Reading an antibody interface on a YolD-like protein

The surface this antibody covers belongs to a YolD-like protein from Bacillales. At its center is a turn between two strands, made of proline, alanine and glycine. A helical stretch with acidic and aromatic side chains lies to one side, and a loop near the N-terminus to the other.

The target sequence: MRQLNLFELEFEQHQPKFQLMDTVKVILIDEQLDSETYHYRKFYEAHIINKAGEITNIHISPAGVTYEVDIYGAKYYLLEEELI

The starting antibody Fv: VH: EVQLLESGGGLVQPGGSLRLSCAASGFTVSSYAMSWVRQAPGKGLEWVSSIQSRNGSTYYADSVKGRFTISRDNSKNTLYLQMNSLRAEDTAVYYCARHTPFYESGGYYMDVWGQGTTVTVSS VL: QAVLTQPASLSASPGASASLTCTLRSGINVDDYGIYWYQQKPGSPPQYLLRYFSESIKQQGSGVPSRFSGSKDASANAGILLISGLQSEDEADYYCMIETPTHIVFGGGTKLTVL

The two are predicted to dock like this:
């Protein structure tokens, strides 16, 4: 809640797909959609793929939307396209 | 080696148009959020526009909305800024910048910058 | 009123510390924002230094010396960049930045002189 502010509510052009405290499952992003994120996860963080976690923070900016997800007590920063 | 090279700056009259290009090498432009940031002579940095990776959503500073259009051509690995209805206050060095991959910090700081291209709007 | 206000200039001696402030406009609470800092030397594009949201949510740019650090002064509604052990190479322009869902906003910048 503290992550939201007046500027974040000013334009409703983009609403996040998920909310704080949601339980989500990590999927491997389509390589054709984002090959760099695909390779990063597959090479460095394969252990979180298909795991569930809880959203603990949401970052929204003109550069993108990023979810902070707690998976087994560690925090990861994931795209909307990496979560179901 | 990751590089950004801006081009297309020049002298233009008020009301004119100009298209800036930012050629990217060492990475795929569509895989990153990209921004244009300008700096008027002797002044500070001003964010102009951003385009998000993947979905291509675009965002503009209020001062340029409706006059400037950010776009990219993935086949040329190039970012563009189409500038229409130019005004004297648009005179600046224009930088293109790549935002970080989000997964290192949870934020989108601009980690790679070009050297800039100069736009002068003068009668 | 500007969204972010920085003093135009600051001077400090080699070996001393400099505290650069970035004050948010009334009605915008510094506690709600990550404060990003960029350094710019003459003739060069800006370079990222660090981001500070809180002591548990902060990040140092790659290769940025630990003598650069971020903090906040909530009573002044300001982000702070602290540069300790000042060196001549720290003479530069420094910009703070915040982001909202729809806008990226820079401060006006502070010229730091080391003398």
């Amino acid at each position: 809640m503290r992550q939201l502010n007046l500027f974040e509510l000013e334009f409703e052009q983009h609403q996040p797909k998920f909310q704080l405290m949601d339980t989500v499952k990590v999927i491997l992003i389509d390589e054709q959609l984002d090959s760099e994120t695909y390779h990063y996860r597959k090479f460095y963080e394969a252990h979180i793929i298909n795991k569930a976690g809880e959203i603990t923070n949401i970052h929204i900016s003109p550069a993108g939307v990023t979810y902070e997800v707690d998976i087994y007590g560690a925090k990861y920063y994931l795209l909307e396209e990496e979560l179901i | 080696e990751v590089q950004l090279l801006e081009s297309g700056g020049g002298l233009v009259q008020p009301g004119g148009s100009l298209r800036l290009s930012c050629a990217a090498s060492g990475f795929t432009v569509s895989s990153y959020a990209m921004s244009w940031v300008r700096q008027a002579p002797g002044k500070g940095l001003e964010w102009v526009s951003s385009i998000q990776s993947r979905n291509g959503s675009t965002y503009y500073a209020d001062s340029v909305k409706g006059r400037f259009t950010i776009s990219r051509d993935n086949s040329k690995n190039t970012l563009y800024l189409q500038m229409n209805s130019l005004r004297a206050e648009d005179t600046a060095v224009y930088y293109c910048a790549r935002h970080t991959p989000f997964y290192e910090s949870g934020g989108y700081y601009m980690d790679v910058w070009g050297q800039g291209t100069t736009v002068t709007v003068s009668s | 009123q500007a969204v972010l206000t920085q003093p135009a200039s600051l001077s400090a001696s080699p070996g001393a510390s400099a505290s650069l402030t970035c004050t948010l406009r009334s009605g915008i609470n510094v506690d709600d924002y990550g404060i990003y800092w960029y350094q710019q030397k003459p003739g060069s594009p800006p370079q990222y230094l660090l981001r500070y949201f809180s002591e548990s949510i902060k990040q140092q740019g790659s290769g940025v010396p630990s003598r650069f650090s971020g903090s906040k002064d909530a009573s002044a509604n300001a982000g702070i960049l602290l540069i300790s052990g000042l060196q001549s190479e720290d003479e530069a322009d420094y910009y703070c930045m915040i982001e909202t869902p729809t806008h990226i906003v820079f401060g006006g910048g502070t010229k730091l002189t080391v003398l």

Every structure and effect on binding here comes from computation, not experiment. Numbering is sequential along each chain. Binder residues are marked VH or VL, and unmarked residues are the target's. Each mutant is compared with its parent, the best design so far.

Does F to I at VL position 53 make binding tighter or looser? Prediction: neither, so the parent stays. This CDR-L2 site makes no lasting contact with the target as either residue, which probably explains why its aromatic ring is dispensable.

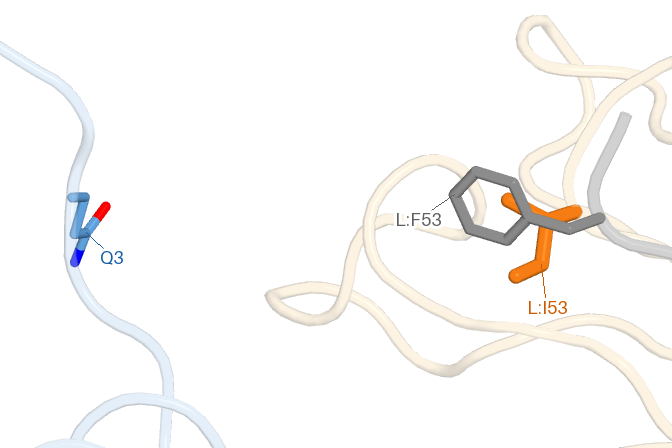
F to I at VL position 53 with target Q3, showing the old side chain in gray, the new in orange and the target in blue. Each close-up shows one of several predicted models, with close polar atoms joined by dashes; the discussion ignores those that don't recur across predictions.

Does the binder attach better after R to N at VH position 54 and S to L at VH position 105? Prediction: no, far less well, and both are dropped. VH R54 in CDR-H2 lies against L33, D34 and L79 and forms salt bridges with D34 and E81, while VH S105 in CDR-H3 only grazes Y77. Asparagine may be too small to cover the arginine's patch, but the mutant cannot be placed reliably on the target, and either substitution could be responsible.

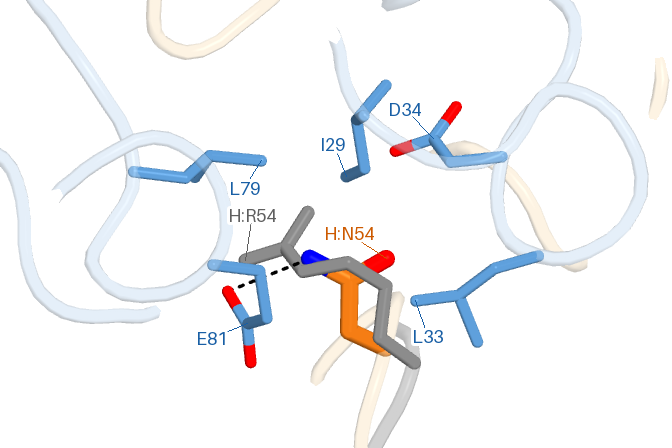
R to N at VH position 54, with target L33, D34, L79 and E81.

What is the effect of Y to F at VH position 108? Prediction: strongly positive, making this the new parent. The CDR-H3 tyrosine touches H59, A63 and G64 and hydrogen-bonds to T66. Phenylalanine gives up that bond and lies along A63, G64, V65, T66 and L79, while VH Y103 gains a hydrogen bond to T37. With no hydroxyl to accommodate, the ring seems freer to settle against the strand.

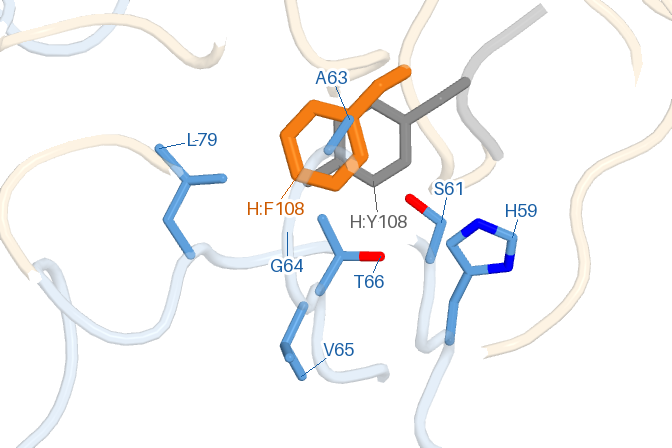
Y to F at VH position 108, with target H59, A63 to T66, and L79.

Does A to M at VH position 33 raise, lower or preserve binding? Prediction: it lowers it sharply, so alanine stays. This CDR-H1 residue rests against A63. Methionine reaches P62 too, but the binder shifts, and VH W47 and VH S50 lose their hold on that proline. There appears to be too little room for a long side chain.

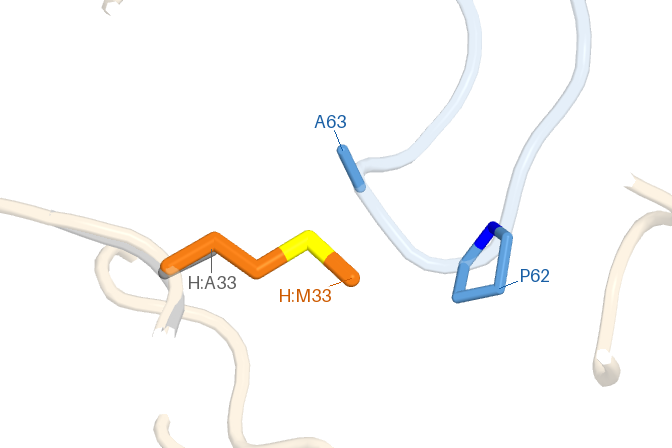
A to M at VH position 33, superimposed beside target P62 and A63.

Is binding tighter or looser with S to N at VH position 57 and I to Y at VL position 104? Prediction: tighter, and both carry forward. In CDR-H2, VH N57 rests against H14, which serine only brushes. In CDR-L3, VL Y104 keeps isoleucine's contact with P62 and adds hydrogen bonds to S61 and the A63 backbone, while VL E99 lets go of S61. Both larger side chains reach more of the target, so either could supply the gain.

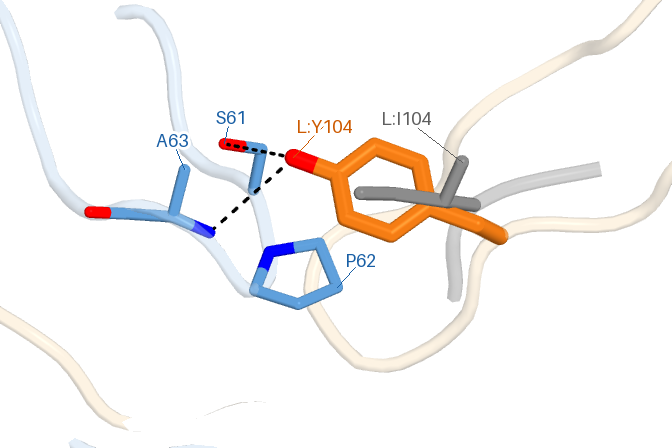
I to Y at VL position 104, with target S61, P62 and A63.

Does Y to F at VL position 104 help the binder attach? Prediction: no, it attaches about as before, and tyrosine stays. Phenylalanine loses the hydrogen bonds to S61 and A63 but still meets P62, and VL E99 returns to S61. This suggests that a ring against the proline matters more than the hydroxyl.

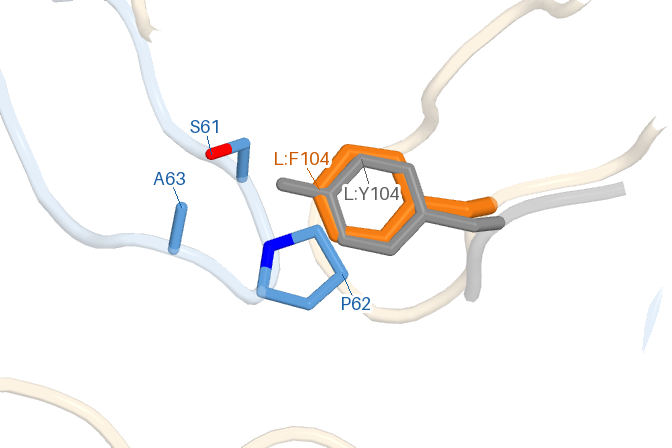
Y to F at VL position 104, with target S61, P62 and A63.

What is the effect of G to E at VH position 106 with Y to L at VL position 104? Prediction: strongly negative, so neither is kept. VH G106 sits just within reach of T66 and Y77, where glutamate adds bulk and charge and may restrict the loop. Leucine removes the ring on P62 and cannot make tyrosine's hydrogen bonds. With no dependable model of this complex, both explanations remain guesses.

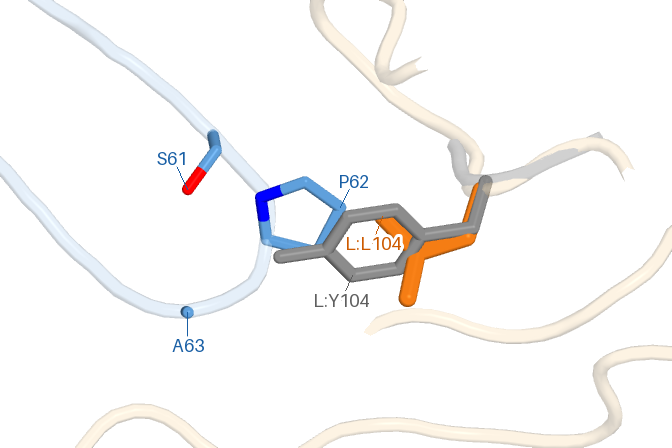
Y to L at VL position 104, superimposed beside target S61, P62 and A63.

Do Q to W at VH position 52 and T to L at VL position 100 raise, lower or preserve binding? Prediction: they lower it greatly, and the parent stands. VH Q52 lies along P62, A63 and G64, hydrogen-bonding to the backbone of S61 and P62. Tryptophan retains only A63 and G64, and the binder moves. VL T100 contacts L6 and F7, whereas leucine merely skims I60 to P62. Crowding at the turn and lost contact with the N-terminal loop are both plausible causes.

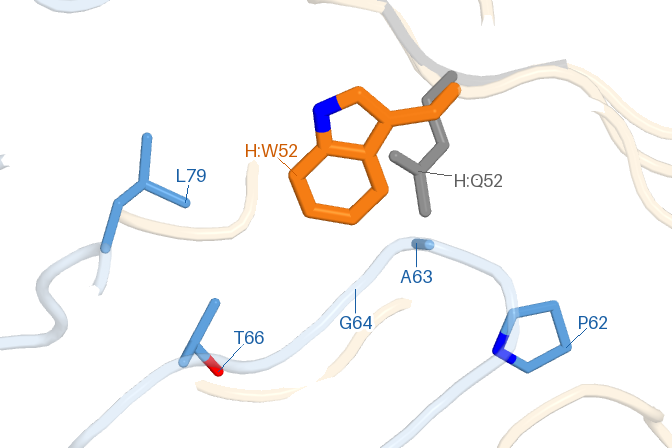
Q to W at VH position 52, superimposed beside target P62, A63 and G64.

Do Y to K at VH position 32 and S to A at VH position 53 tighten or loosen binding? Prediction: they tighten it, giving a new parent. VH K32 replaces tyrosine's hydrogen bond to D34 with a salt bridge and also touches E36. VH A53 gives up serine's hydrogen bond to E81, while neighboring VH R54 gains salt bridges to D34 and E81. Positive charge seems to suit this acidic patch, though the substitutions' contributions cannot be separated.

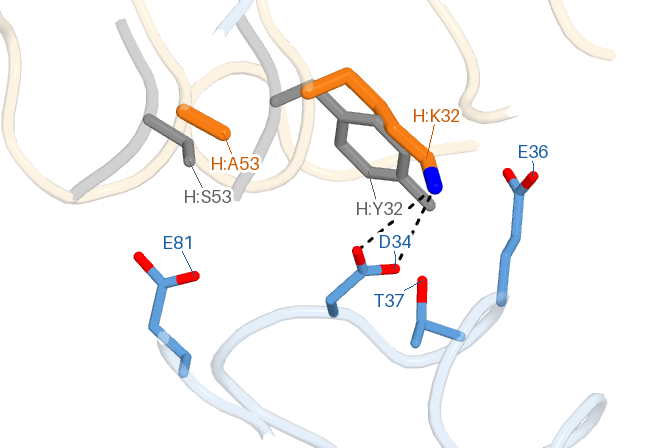
Y to K at VH position 32 and S to A at VH position 53, with target D34, E36 and E81.

Does the binder attach better with R to H at VH position 54 and S to W at VH position 105? Prediction: no, about as before, so the parent stays. Histidine loses arginine's salt bridges and its contact with I29 but still leans on L33 and E81. Tryptophan, like serine, hardly reaches Y77. Covering the surface may therefore matter more than charge at VH position 54.

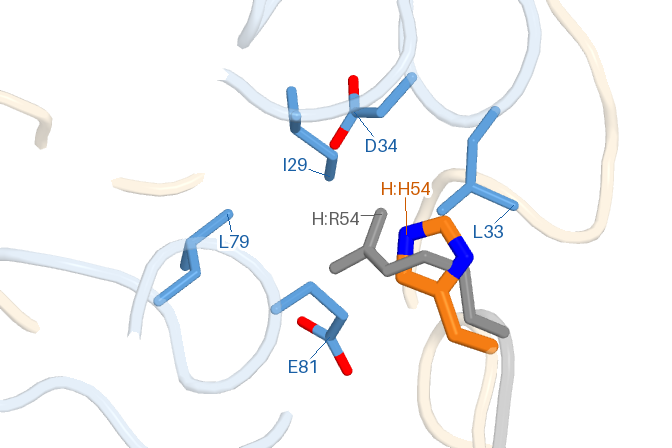
R to H at VH position 54, with target I29, L33, D34 and E81.

What is the effect of S to Q at VH position 50 with P to L at VL position 101? Prediction: negative, and both are discarded. VH Q50 keeps serine's contact with P62 and adds a hydrogen bond to the A63 backbone, but VH W47 loses P62 and VH Q52 loses its bond to S61. VL L101 keeps proline's contact with I60 and trades Q13 for F11. Glutamine may displace its neighbors, or removing proline may loosen CDR-L3.

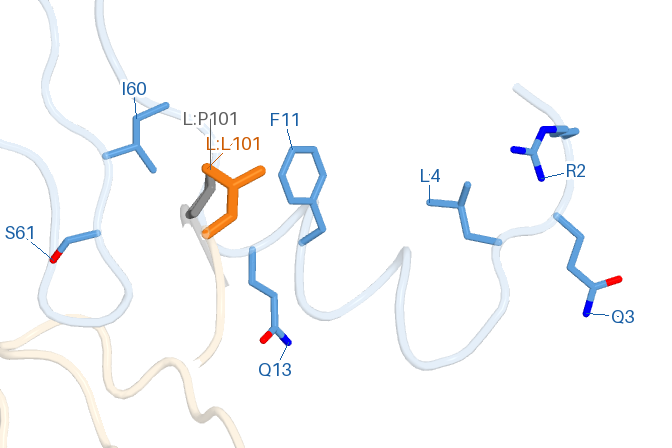
P to L at VL position 101, with target F11, Q13 and I60.

Do N to S at VH position 57 and N to S at VL position 29 raise, lower or preserve binding? Prediction: they preserve it, and the parent is retained. VH S57 largely withdraws from H14, while VL position 29 in CDR-L1 has no stable contact either way. The tolerated return to serine suggests that VL Y104 supplies most of the gain it earlier shared with VH N57.

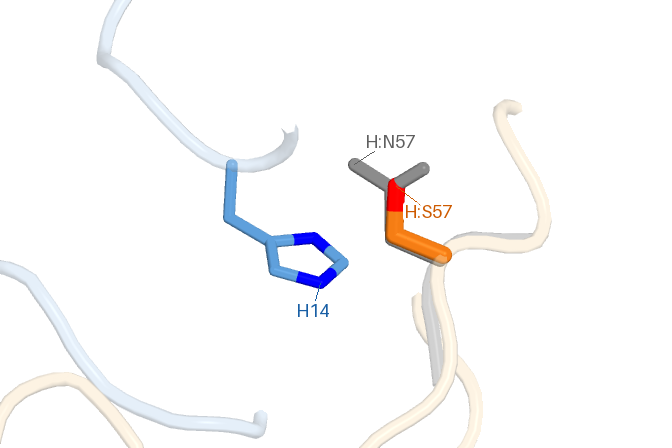
N to S at VH position 57, with target H14.

Is binding tighter or looser after I to V at VL position 98? Prediction: about the same, so isoleucine stays. It only brushes L6, and the shorter valine loses even that, apparently too marginal a contact to matter.

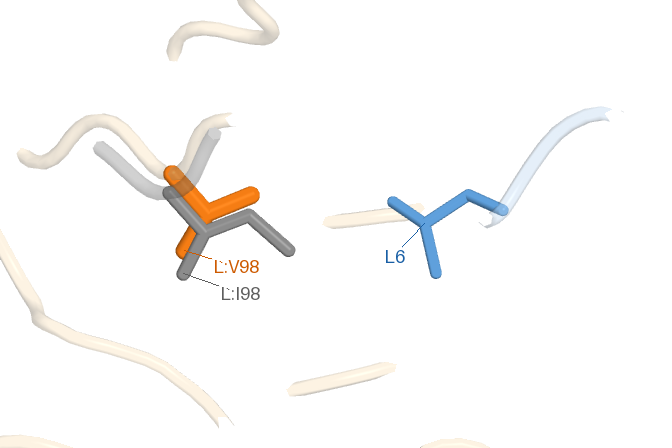
I to V at VL position 98, with target L6.

Does the binder attach better after S to H at VH position 105 and F to Y at VH position 108? Prediction: no, much as before, and neither is adopted. Tyrosine loses phenylalanine's contacts with V65 and L79, while histidine turns a glancing touch on Y77 into close contact and a hydrogen bond. VH K32 also gains a salt bridge to E36. Given phenylalanine's earlier advantage, gains may be offsetting a loss, or this parent may simply tolerate tyrosine better.

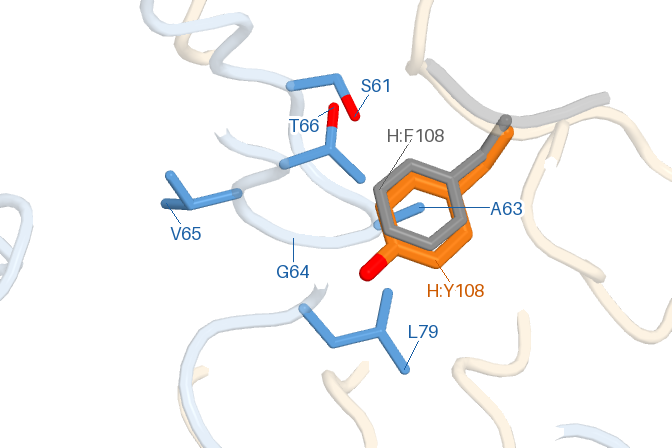
F to Y at VH position 108, with target A63 to T66 and L79.

What is the effect of Q to T at VH position 52 with N to S at VH position 57? Prediction: neutral, leaving the parent in place. Threonine keeps only glutamine's contact with A63, and serine leaves H14, which gains a hydrogen bond from VH Y59. Glutamine's bonds to the target backbone thus look dispensable, at least with a small polar replacement.

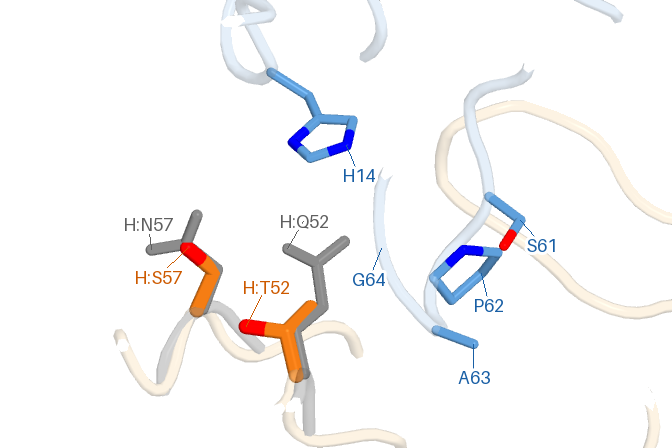
Q to T at VH position 52 and N to S at VH position 57, with target H14 and S61 to G64.

Do Y to V at VH position 103 and S to M at VH position 105 raise, lower or preserve binding? Prediction: they preserve it, and the parent stays. Valine loses tyrosine's hydrogen bonds and packing with T37 but still meets Y40, while methionine, like serine, scarcely reaches Y77. A nonpolar contact with Y40 may be enough here.

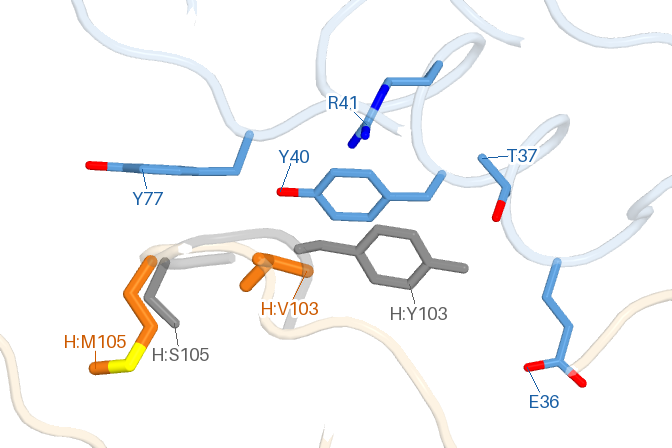
Y to V at VH position 103 and S to M at VH position 105, with target T37, Y40 and Y77.

Is binding tighter or looser with Q to I at VH position 52 and R to K at VH position 98? Prediction: much looser, so both are dropped. Isoleucine keeps A63 and G64 but loses P62 and the backbone hydrogen bonds. Lysine preserves arginine's salt bridge to E36, yet VH D111 now sits near that like-charged residue. VH W47 also loses P62, and VH R54 its salt bridges. Since threonine manages without glutamine's bonds, this wider disturbance is the likelier cause, and either substitution could trigger it.

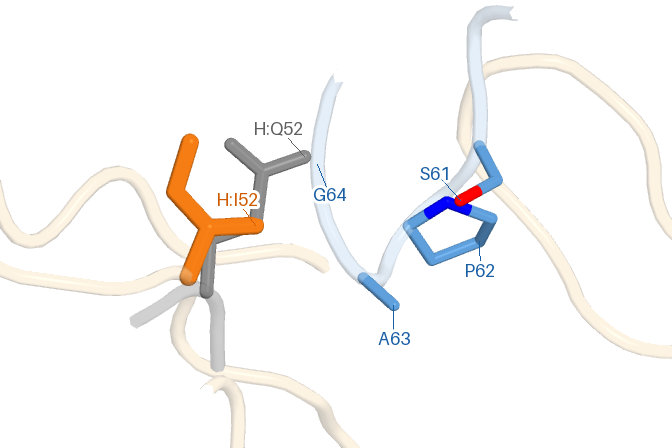
Q to I at VH position 52, with target S61 to G64.

The best design overall carries VH K32, VH A53, VH N57, VH F108 and VL Y104. Its interface is modelled with confidence, and it is predicted to bind far better than the starting antibody.

Its sequence: VH: EVQLLESGGGLVQPGGSLRLSCAASGFTVSSKAMSWVRQAPGKGLEWVSSIQARNGNTYYADSVKGRFTISRDNSKNTLYLQMNSLRAEDTAVYYCARHTPFYESGGFYMDVWGQGTTVTVSS VL: QAVLTQPASLSASPGASASLTCTLRSGINVDDYGIYWYQQKPGSPPQYLLRYFSESIKQQGSGVPSRFSGSKDASANAGILLISGLQSEDEADYYCMIETPTHYVFGGGTKLTVL

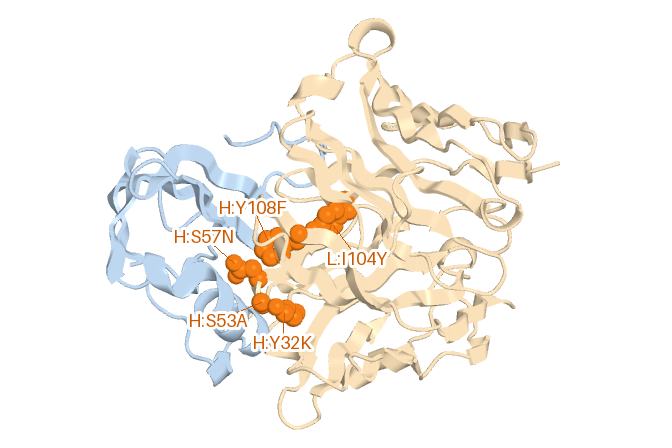
The final complex, with the target in pale blue, the binder in pale orange and the substituted side chains as orange spheres.

The predictions favor, above all, a close fit around the target's turn from S61 to G64. Phenylalanine at VH position 108, lying along the adjoining strand, gives the clearest single gain, and either tyrosine or phenylalanine at VL position 104 suits P62. Small residues at VH positions 33 and 50 appear to leave room for VH W47 against that proline, while VH position 52 accepts glutamine or threonine. At the acidic patch of D34, E36 and E81, the favored arrangement is VH K32 with VH A53, VH R98, and arginine or histidine at VH position 54.

VH positions 57, 103 and 105 and VL positions 29, 53 and 98 look more forgiving. The predictions argue against crowding the turn and, less certainly because the substitutions come in pairs, against asparagine at VH position 54 or replacing VH G106, VL T100 or VL P101. On this surface, modelled binding often survives the loss of a hydrogen bond, but it suffers when the packing around P62 comes apart.